# Mutating a minibinder against a DUF1990 protein

The starting design is a 65-residue, three-helix minibinder that sits on a largely hydrophobic face of a DUF1990 domain-containing protein from Bacteroidota. All structures and outcomes here are computed predictions, not experimental measurements.

Target sequence: MKVYLSNQKNKFKKHLEDLKSKNVMIYDKSKLVEKITQISIDTGKTIDEIDLEFLIDYNIFPSNILIFTTQWNDENREMKVGDTILQQVFLPPIKSFSQKIIFGVRIKEIINEENKKGFSYETLEDHVEKGISTFTIEKLNQKIIFKIHTFSIPGNIFSKLLAPIFSIPYQTYCTKQALENVKQQVENQ

Starting binder: EEESPEEALARNKVPAKFYAEILPDADKKTLRKIKKELKKMLKKGAPNPRLVASFLYAAEYLLKQ

Predicted starting complex, target first:
């Protein structure tokens, strides 16, 4: 795991190429910790009327938590299964006086069902987590929700050491921020 | 990349303040265990010593709360 003092945005193309050569971490889903987190979205729109371009472009987390580039935007096309997302995470989620970690994820599934739209991804080698995450807009009981469904464990010994005090609460904070951000993006349509 | 003493201190204090805000009742027994392991990592020459040091600072900060 490589840590930077400076923002690496000017080098994202280089970092993305490095990440594209990495393998998905091997995991046994039955041994991962499952988390389901969701938020209700107050909208009069149907699931088909909601503009999901922001979601498919990975505009999910506020930029003080992470900044990113996607393989499909770099290649000027739509998301495909097997595409890579580069993530630069800020520790803490403040751009100044933070340390930056760069890691990647790979698109596993694109979901386009009558009542459920979104995608899933898996973590690449050297990621701080190991597992799969699913991001969906869903129609459930006449309501629109945004759901983040994860199966994960710490990806290395350092992350495992920090998990009970630092890593899990940081993930909880980031997930809450993502849920609110997506809610606002849909409601402001 | 080189940083001033003031910047190095801020890189420790800013994370610690963030964690203090989201962890008002962190388990002190677990914090003492993490602190011990982080100190060992620094003595052995951790590959990311600035990151380890910042979490060590945060652990010490939380223990004083």
């Amino acid at each position: 795991m490589k840590v930077y003092l400076s923002n690496q945005k000017n080098k994202f193309k280089k970092h993305l190429e490095d990440l594209k050569s990495k393998n998905v971490m091997i995991y046994d889903k039955s041994k991962l910790v499952e988390k389901i987190t969701q938020i209700s979205i107050d909208t009069g729109k149907t699931i088909d009327e909601i503009d999901l371009e922001f979601l498919i472009d990975y505009n999910i987390f506020p930029s003080n938590i992470l900044i990113f580039t996607t393989q499909w935007n770099d290649e000027n096309r739509e998301m495909k299964v097997g595409d890579t997302i580069l993530q630069q995470v800020f520790l803490p989620p403040i751009k100044s006086f933070s340390q930056k970690i760069i890691f990647g994820v790979r698109i596993k599934e694109i979901i386009n069902e009558e009542n459920k739209k979104g995608f899933s991804y898996e973590t690449l080698e050297d990621h701080v987590e190991k597992g799969i995450s699913t991001f969906t807009i869903e129609k459930l009981n006449q309501k629109i929700i945004f759901k983040i469904h994860t199966f994960s464990i710490p990806g290395n010994i350092f992350s495992k050491l920090l998990a009970p005090i630092f890593s899990i609460p940081y993930q909880t904070y980031c997930t809450k921020q993502a849920l609110e951000n997506v809610k606002q993006q849909v409601e402001n349509q | 990349e080189e940083e001033s003493p003031e910047e190095a201190l801020a890189r420790n204090k800013v994370p610690a303040k963030f964690y203090a805000e989201i962890l008002p009742d962190a388990d002190k027994k677990t914090l003492r265990k993490i602190k011990k392991e982080l100190k060992k990592m620094l003595k052995k020459g951790a590959p990311n010593p600035r990151l380890v040091a910042s979490f060590l600072y945060a652990a010490e900060y939380l223990l004083k709360q």

The binder's first helix runs from the target's Phe97 past Pro92 to Tyr170 and Tyr173. Its second helix lies against target Leu161 and Ile165, and its third spans target Gln99, Phe158 and Phe166. Each step mutates the parent, meaning the best design so far, and is compared with it.

## Step 1: E37W and N48F

Problem: What do E37W and N48F do to binding?

Solution: They are predicted to weaken it greatly. In the parent, Glu37 rests on target Leu161 and Asn48 on target Val3. The variant cannot be placed reliably, so crowding by the new rings is only a guess.

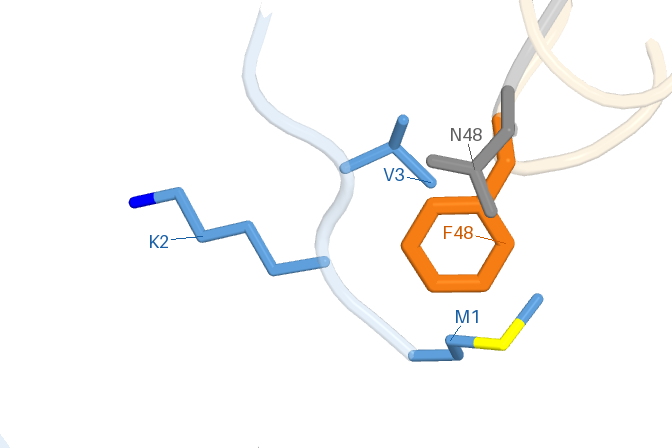
N48F is overlaid on the parent's pose near target Met1, Lys2 and Val3, with the old side chain gray, the new one orange and target residues blue. These views use one predicted model apiece and draw its polar contacts as dashes; only those that persist from model to model count as bonds in the text.

## Step 2: Y19W and F55W

Problem: Should Y19W and F55W go into affinity maturation?

Solution: No; they severely undermine predicted binding. Binder Tyr19 and Phe55 both meet target Phe166, and Phe55 also touches target Phe158 and Leu162. No dependable pose emerges, perhaps because two tryptophans overfill this shared space.

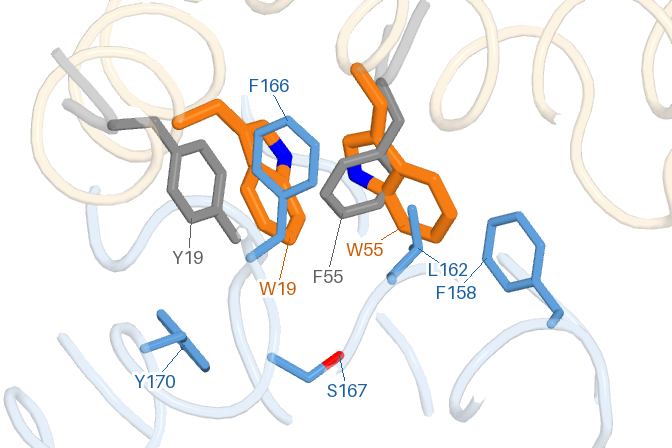
F55W and Y19W are overlaid on the parent's pose near target Phe158, Leu162, Phe166 and Tyr170.

## Step 3: A10K

Problem: Should I expect A10K to leave binding intact, or change it?

Solution: Expect a large change for the worse. Binder Ala10, in helix 1, lies against target Phe97, and with lysine there the binder's placement becomes uncertain. A long, charged side chain may fit poorly beside that ring in this particular parent.

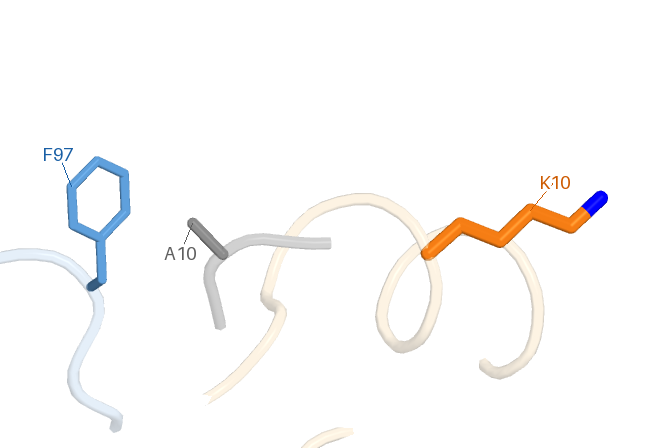
A10K is overlaid on the parent's pose beside target Phe97.

## Step 4: L23P

Problem: Could L23P give the binder a tighter hold?

Solution: No, the predicted hold is far looser. Binder Leu23, in the loop after helix 1, touches target Ile165 and Pro169. The variant has no clear pose. Proline restricts the backbone and lacks an amide hydrogen, so it may distort this turn.

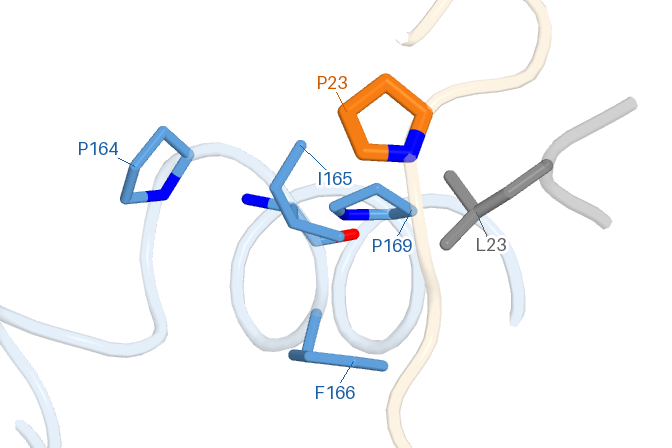
L23P is overlaid on the parent's pose near target Ile165 and Pro169.

## Step 5: L62A

Problem: What does L62A do to binding?

Solution: It weakens predicted binding. Binder Leu62, late in helix 3, leans on target Phe166. Alanine probably covers less of that ring, though the variant's pose is too uncertain to confirm this.

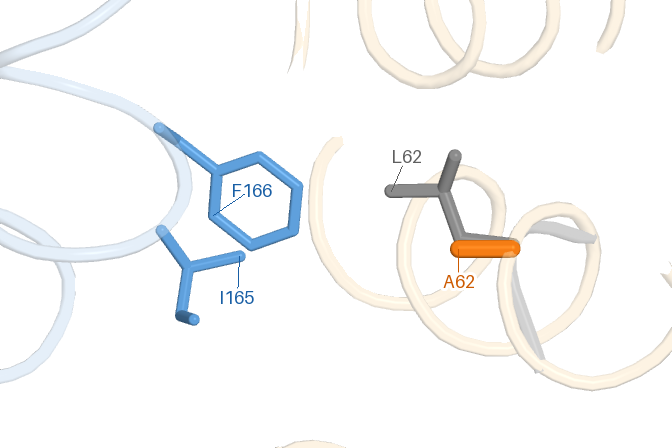
L62A appears with target Ile165 and Phe166.

## Step 6: V14A and A58T

Problem: Do V14A and A58T belong in affinity maturation?

Solution: Yes; they boost predicted binding, and both enter the parent. In binder helix 1, Val14 only grazes target Pro92, Ile94 and Phe97, whereas Ala14 settles against Pro92. Binder Thr58 keeps alanine's contact with target Phe166. Elsewhere, binder Glu3, Tyr19 and Phe55 gain contacts with target Leu5, Tyr170 and Leu91, respectively. This suggests closer seating, but neither mutation can be credited alone.

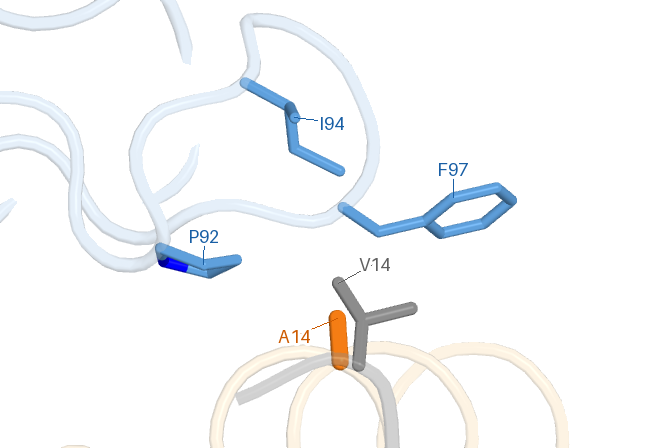
V14A appears with target Pro92, Ile94 and Phe97.

## Step 7: L51K and A59V

Problem: Should I expect L51K and A59V to preserve binding, or change it?

Solution: Expect it to become much worse. In the parent's third helix, Leu51 nestles against target Gln99 and Phe158 and makes a backbone hydrogen bond to Gln99, while Ala59 skims target Phe166. The variant lacks a trustworthy pose. Burying lysine's charge is a plausible cost, although valine may contribute.

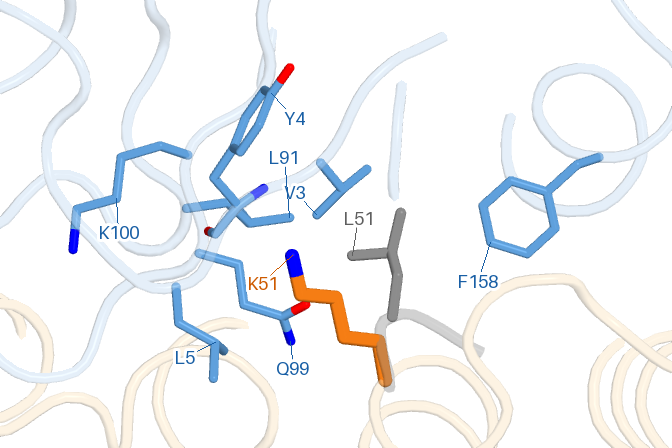
L51K is overlaid on the parent's pose near target Leu91, Gln99 and Phe158.

## Step 8: E1R, E37H and R50E

Problem: Could E1R, E37H and R50E tighten the binder's hold?

Solution: No, the modelled hold is much looser. Binder Glu1 hydrogen-bonds to target Leu5 and Ser6, whereas Arg1 finds no lasting partner. Binder position 50 trades packing against target Leu5 for a backbone hydrogen bond to target Gln99, and His37 still meets target Leu161. Binder Glu3, Ala14 and Leu38 also lose contacts. The charge reversals may loosen the attachment around the target's N-terminus.

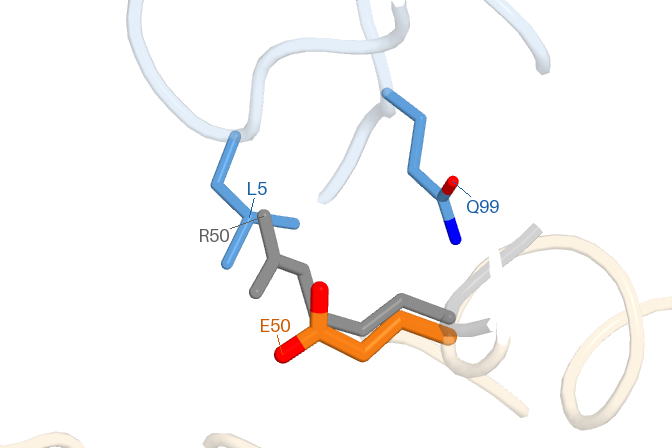
R50E appears with target Leu5 and Gln99.

## Step 9: R11A

Problem: How does R11A affect binding?

Solution: It is predicted to weaken it. Binder Arg11, in helix 1, lies along target Leu5 and Phe97 and hydrogen-bonds to the target backbone at Leu5 and Ser98. Alanine hardly reaches them. Arginine's length and hydrogen bonding apparently outweigh any repulsion from nearby target Lys100.

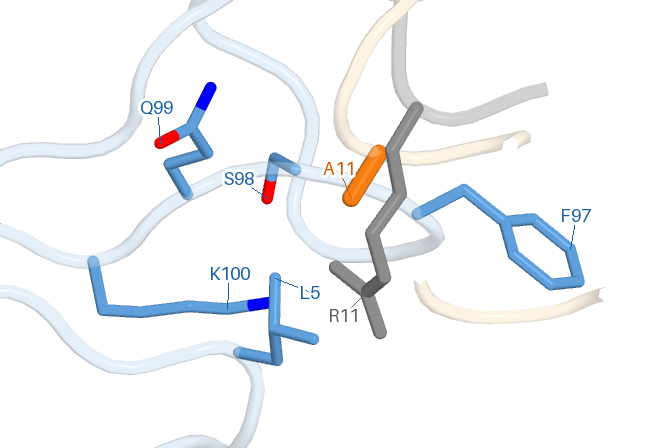
R11A appears with target Leu5, Phe97, Ser98 and Lys100.

## Step 10: A10L, M41F and L62I

Problem: Should A10L, M41F and L62I go into affinity maturation?

Solution: No; together they undermine predicted binding. Binder Leu10 still meets target Phe97, and Phe41 in binder helix 2 reaches target Leu161 as well as Phe158. However, binder Ile62 only brushes target Phe166. Binder Leu23 and Leu31 pick up that ring while Ala14, Tyr19 and Ala26 lose contacts, suggesting a shift that costs more than it gains.

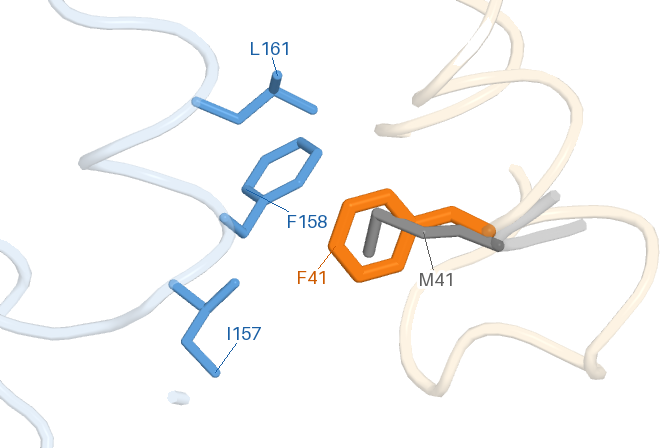
M41F appears with target Ile157, Phe158 and Leu161.

## Step 11: L23A

Problem: Should I expect L23A to leave binding intact, or change it?

Solution: Expect a change for the better; L23A joins the parent. Binder Ala23 gives up target Ile165 but keeps Pro169. Binder Ile22 gains target Tyr173, although binder Tyr19 loses target Tyr170. Alanine may let the loop settle without the backbone constraint that proline imposes.

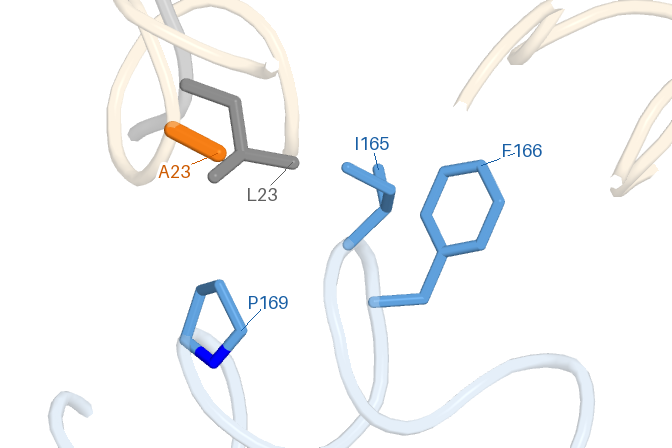
L23A appears with target Ile165, Phe166 and Pro169.

## Step 12: S4T

Problem: Could S4T give a tighter hold?

Solution: No, the predicted hold stays similar, and the parent is unchanged. Neither serine nor threonine in the binder's opening loop touches the target consistently.

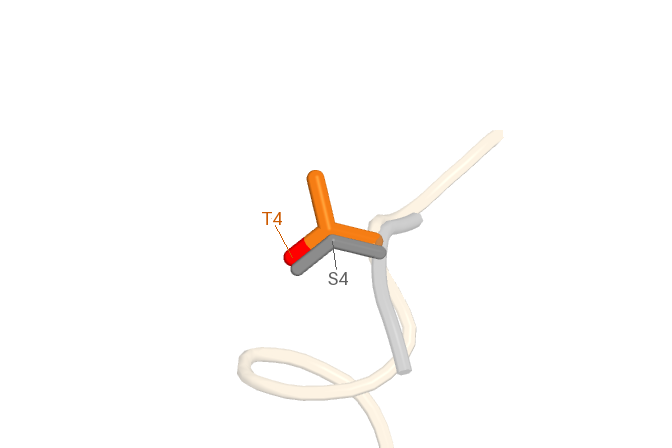
S4T is shown with no target residue close enough to draw.

## Step 13: I22V, L31W and T58F

Problem: What do I22V, L31W and T58F do to binding?

Solution: They sharply weaken predicted binding. The parent's Ile22 touches target Pro169 and Tyr173, its Leu31 target Ile165, and its Thr58 target Phe166. With all three helices altered and no reliable pose, lost packing cannot be separated from aromatic crowding.

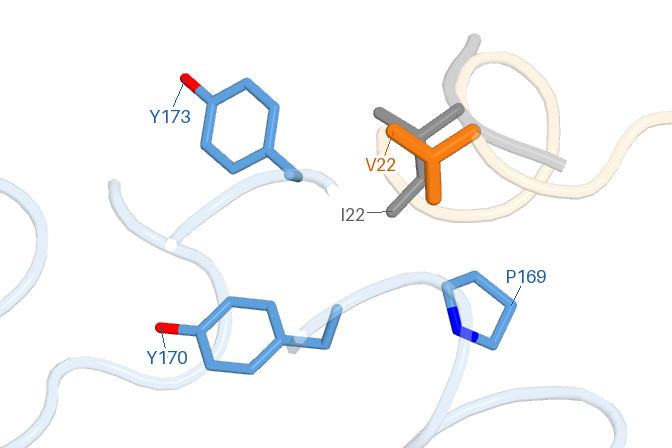
I22V appears with target Pro169, Tyr170 and Tyr173.

## Step 14: I22F, E37S and L51H

Problem: Are I22F, E37S and L51H worth taking into affinity maturation?

Solution: No; computed binding suffers badly. Binder Phe22 and Ser37 keep their predecessors' partners, and His51 adds contact with target Val3 and hydrogen-bonds to target Gln99. The backbone bonds from binder positions 50 and 51 to Gln99 disappear. The contacts do not fully explain so large a drop, but burying polar histidine may be costly.

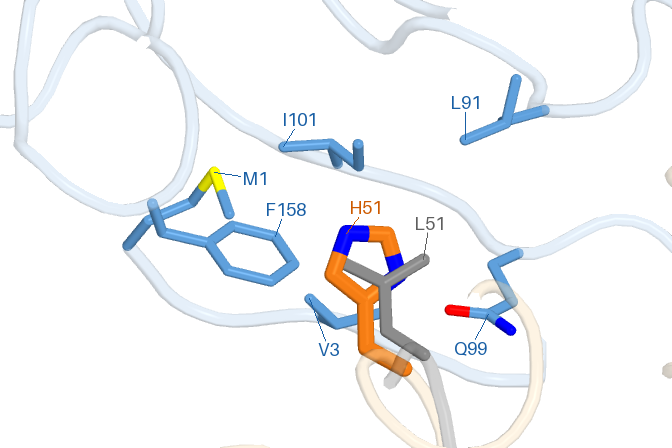
L51H appears with target Val3, Gln99 and Phe158.

## Step 15: E7W, F18I and N48F

Problem: Should I expect E7W, F18I and N48F to preserve binding, or alter it?

Solution: Expect a steep decline. The parent's Phe18 bridges target Pro92, Pro93, Tyr170 and Tyr173, its Glu7 grazes target Phe97, and its Asn48 meets target Val3. The variant's placement is unresolved. Losing the bridging ring could be responsible, but N48F also features in step 1's decline.

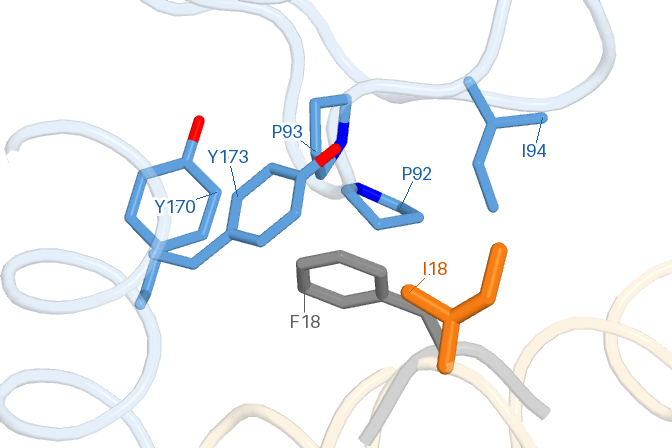
F18I is overlaid on the parent's pose among target Pro92, Pro93, Tyr170 and Tyr173.

## Step 16: P47K

Problem: Could P47K strengthen the binder's grip?

Solution: No, the modelled grip is about the same, so the parent stays. Pro47, in a binder loop, has no steady partner, and lysine only brushes target Met1.

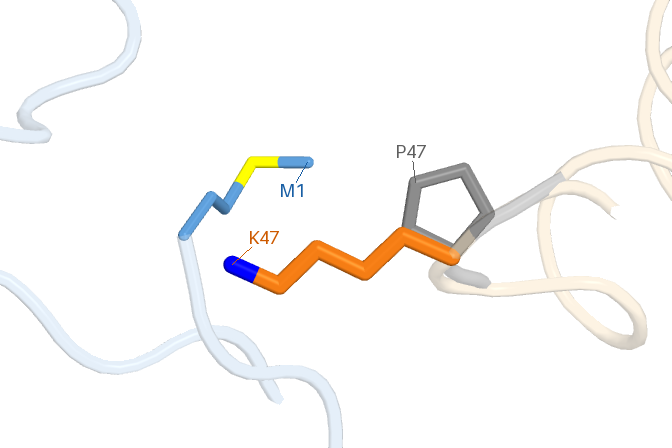
P47K appears beside target Met1.

## Step 17: S4T, A10K and P15M

Problem: What do S4T, A10K and P15M do to binding?

Solution: They strengthen predicted binding, and all three are kept. In binder helix 1, Met15 retains proline's contact with target Pro92 and adds Leu91. Binder Lys10 lies against target Phe97, while Thr4 still has no steady partner. Binder Tyr19 gains target Leu91 and a hydrogen bond to the backbone of target Phe166, though binder Arg11 and Arg50 lose hydrogen bonds.

Methionine's reach is a plausible contributor, but P15M is never tested alone. A10K is harmful by itself in step 3, so its effect appears to depend on the surrounding sequence.

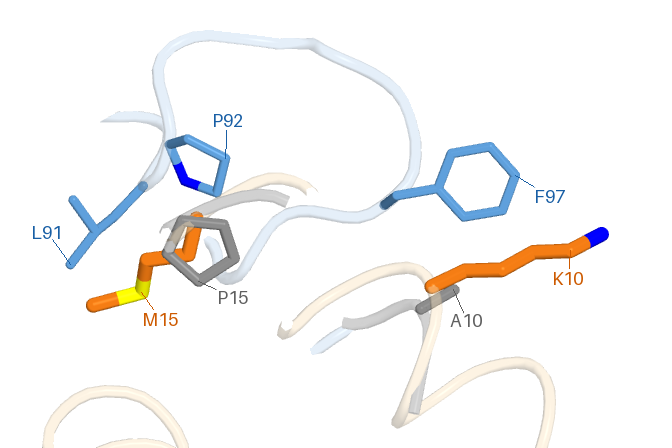
P15M and A10K appear with target Leu91, Pro92 and Phe97.

## The resulting design

The best design carries S4T, A10K, V14A, P15M, L23A and A58T. It is predicted to bind far better than the start, with a confidently modelled interface.

Final binder: EEETPEEALKRNKAMAKFYAEIAPDADKKTLRKIKKELKKMLKKGAPNPRLVASFLYTAEYLLKQ

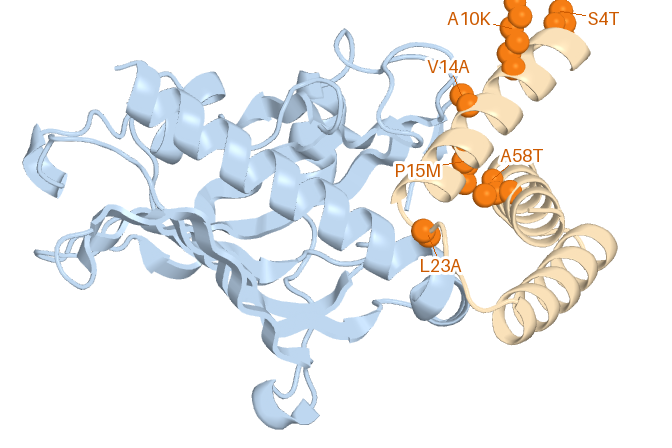
The final complex shows the target in pale blue and the binder in pale orange, with side chains that differ from the start as orange spheres.

## What this target wants

The predictions favor well-fitted hydrophobic packing. Binder aromatics Phe18, Tyr19 and Phe55 cover the target's Leu91–Pro93 stretch and its helical face from Phe158 to Tyr173, supported by nonpolar binder residues Met15, Ile22, Met41 and Leu51. Near target Leu5, they favor the binder's long Arg11 and hydrogen-bonding Glu1.

Small side chains matter too: alanine suits binder position 23, and alanine at 14 works alongside threonine at 58. Leucine is preferred at 62, although its contact with target Phe166 is absent from the final model. Binder positions 4 and 47 tolerate the substitutions tried.

The predictions argue against proline at binder position 23 and alanine at 11 or 62. Less certainly, because the evidence comes from combined mutations, they disfavor polar residues at 51, charge reversals at 1 and 50, losing the ring at 18, and adding several bulky aromatics at once.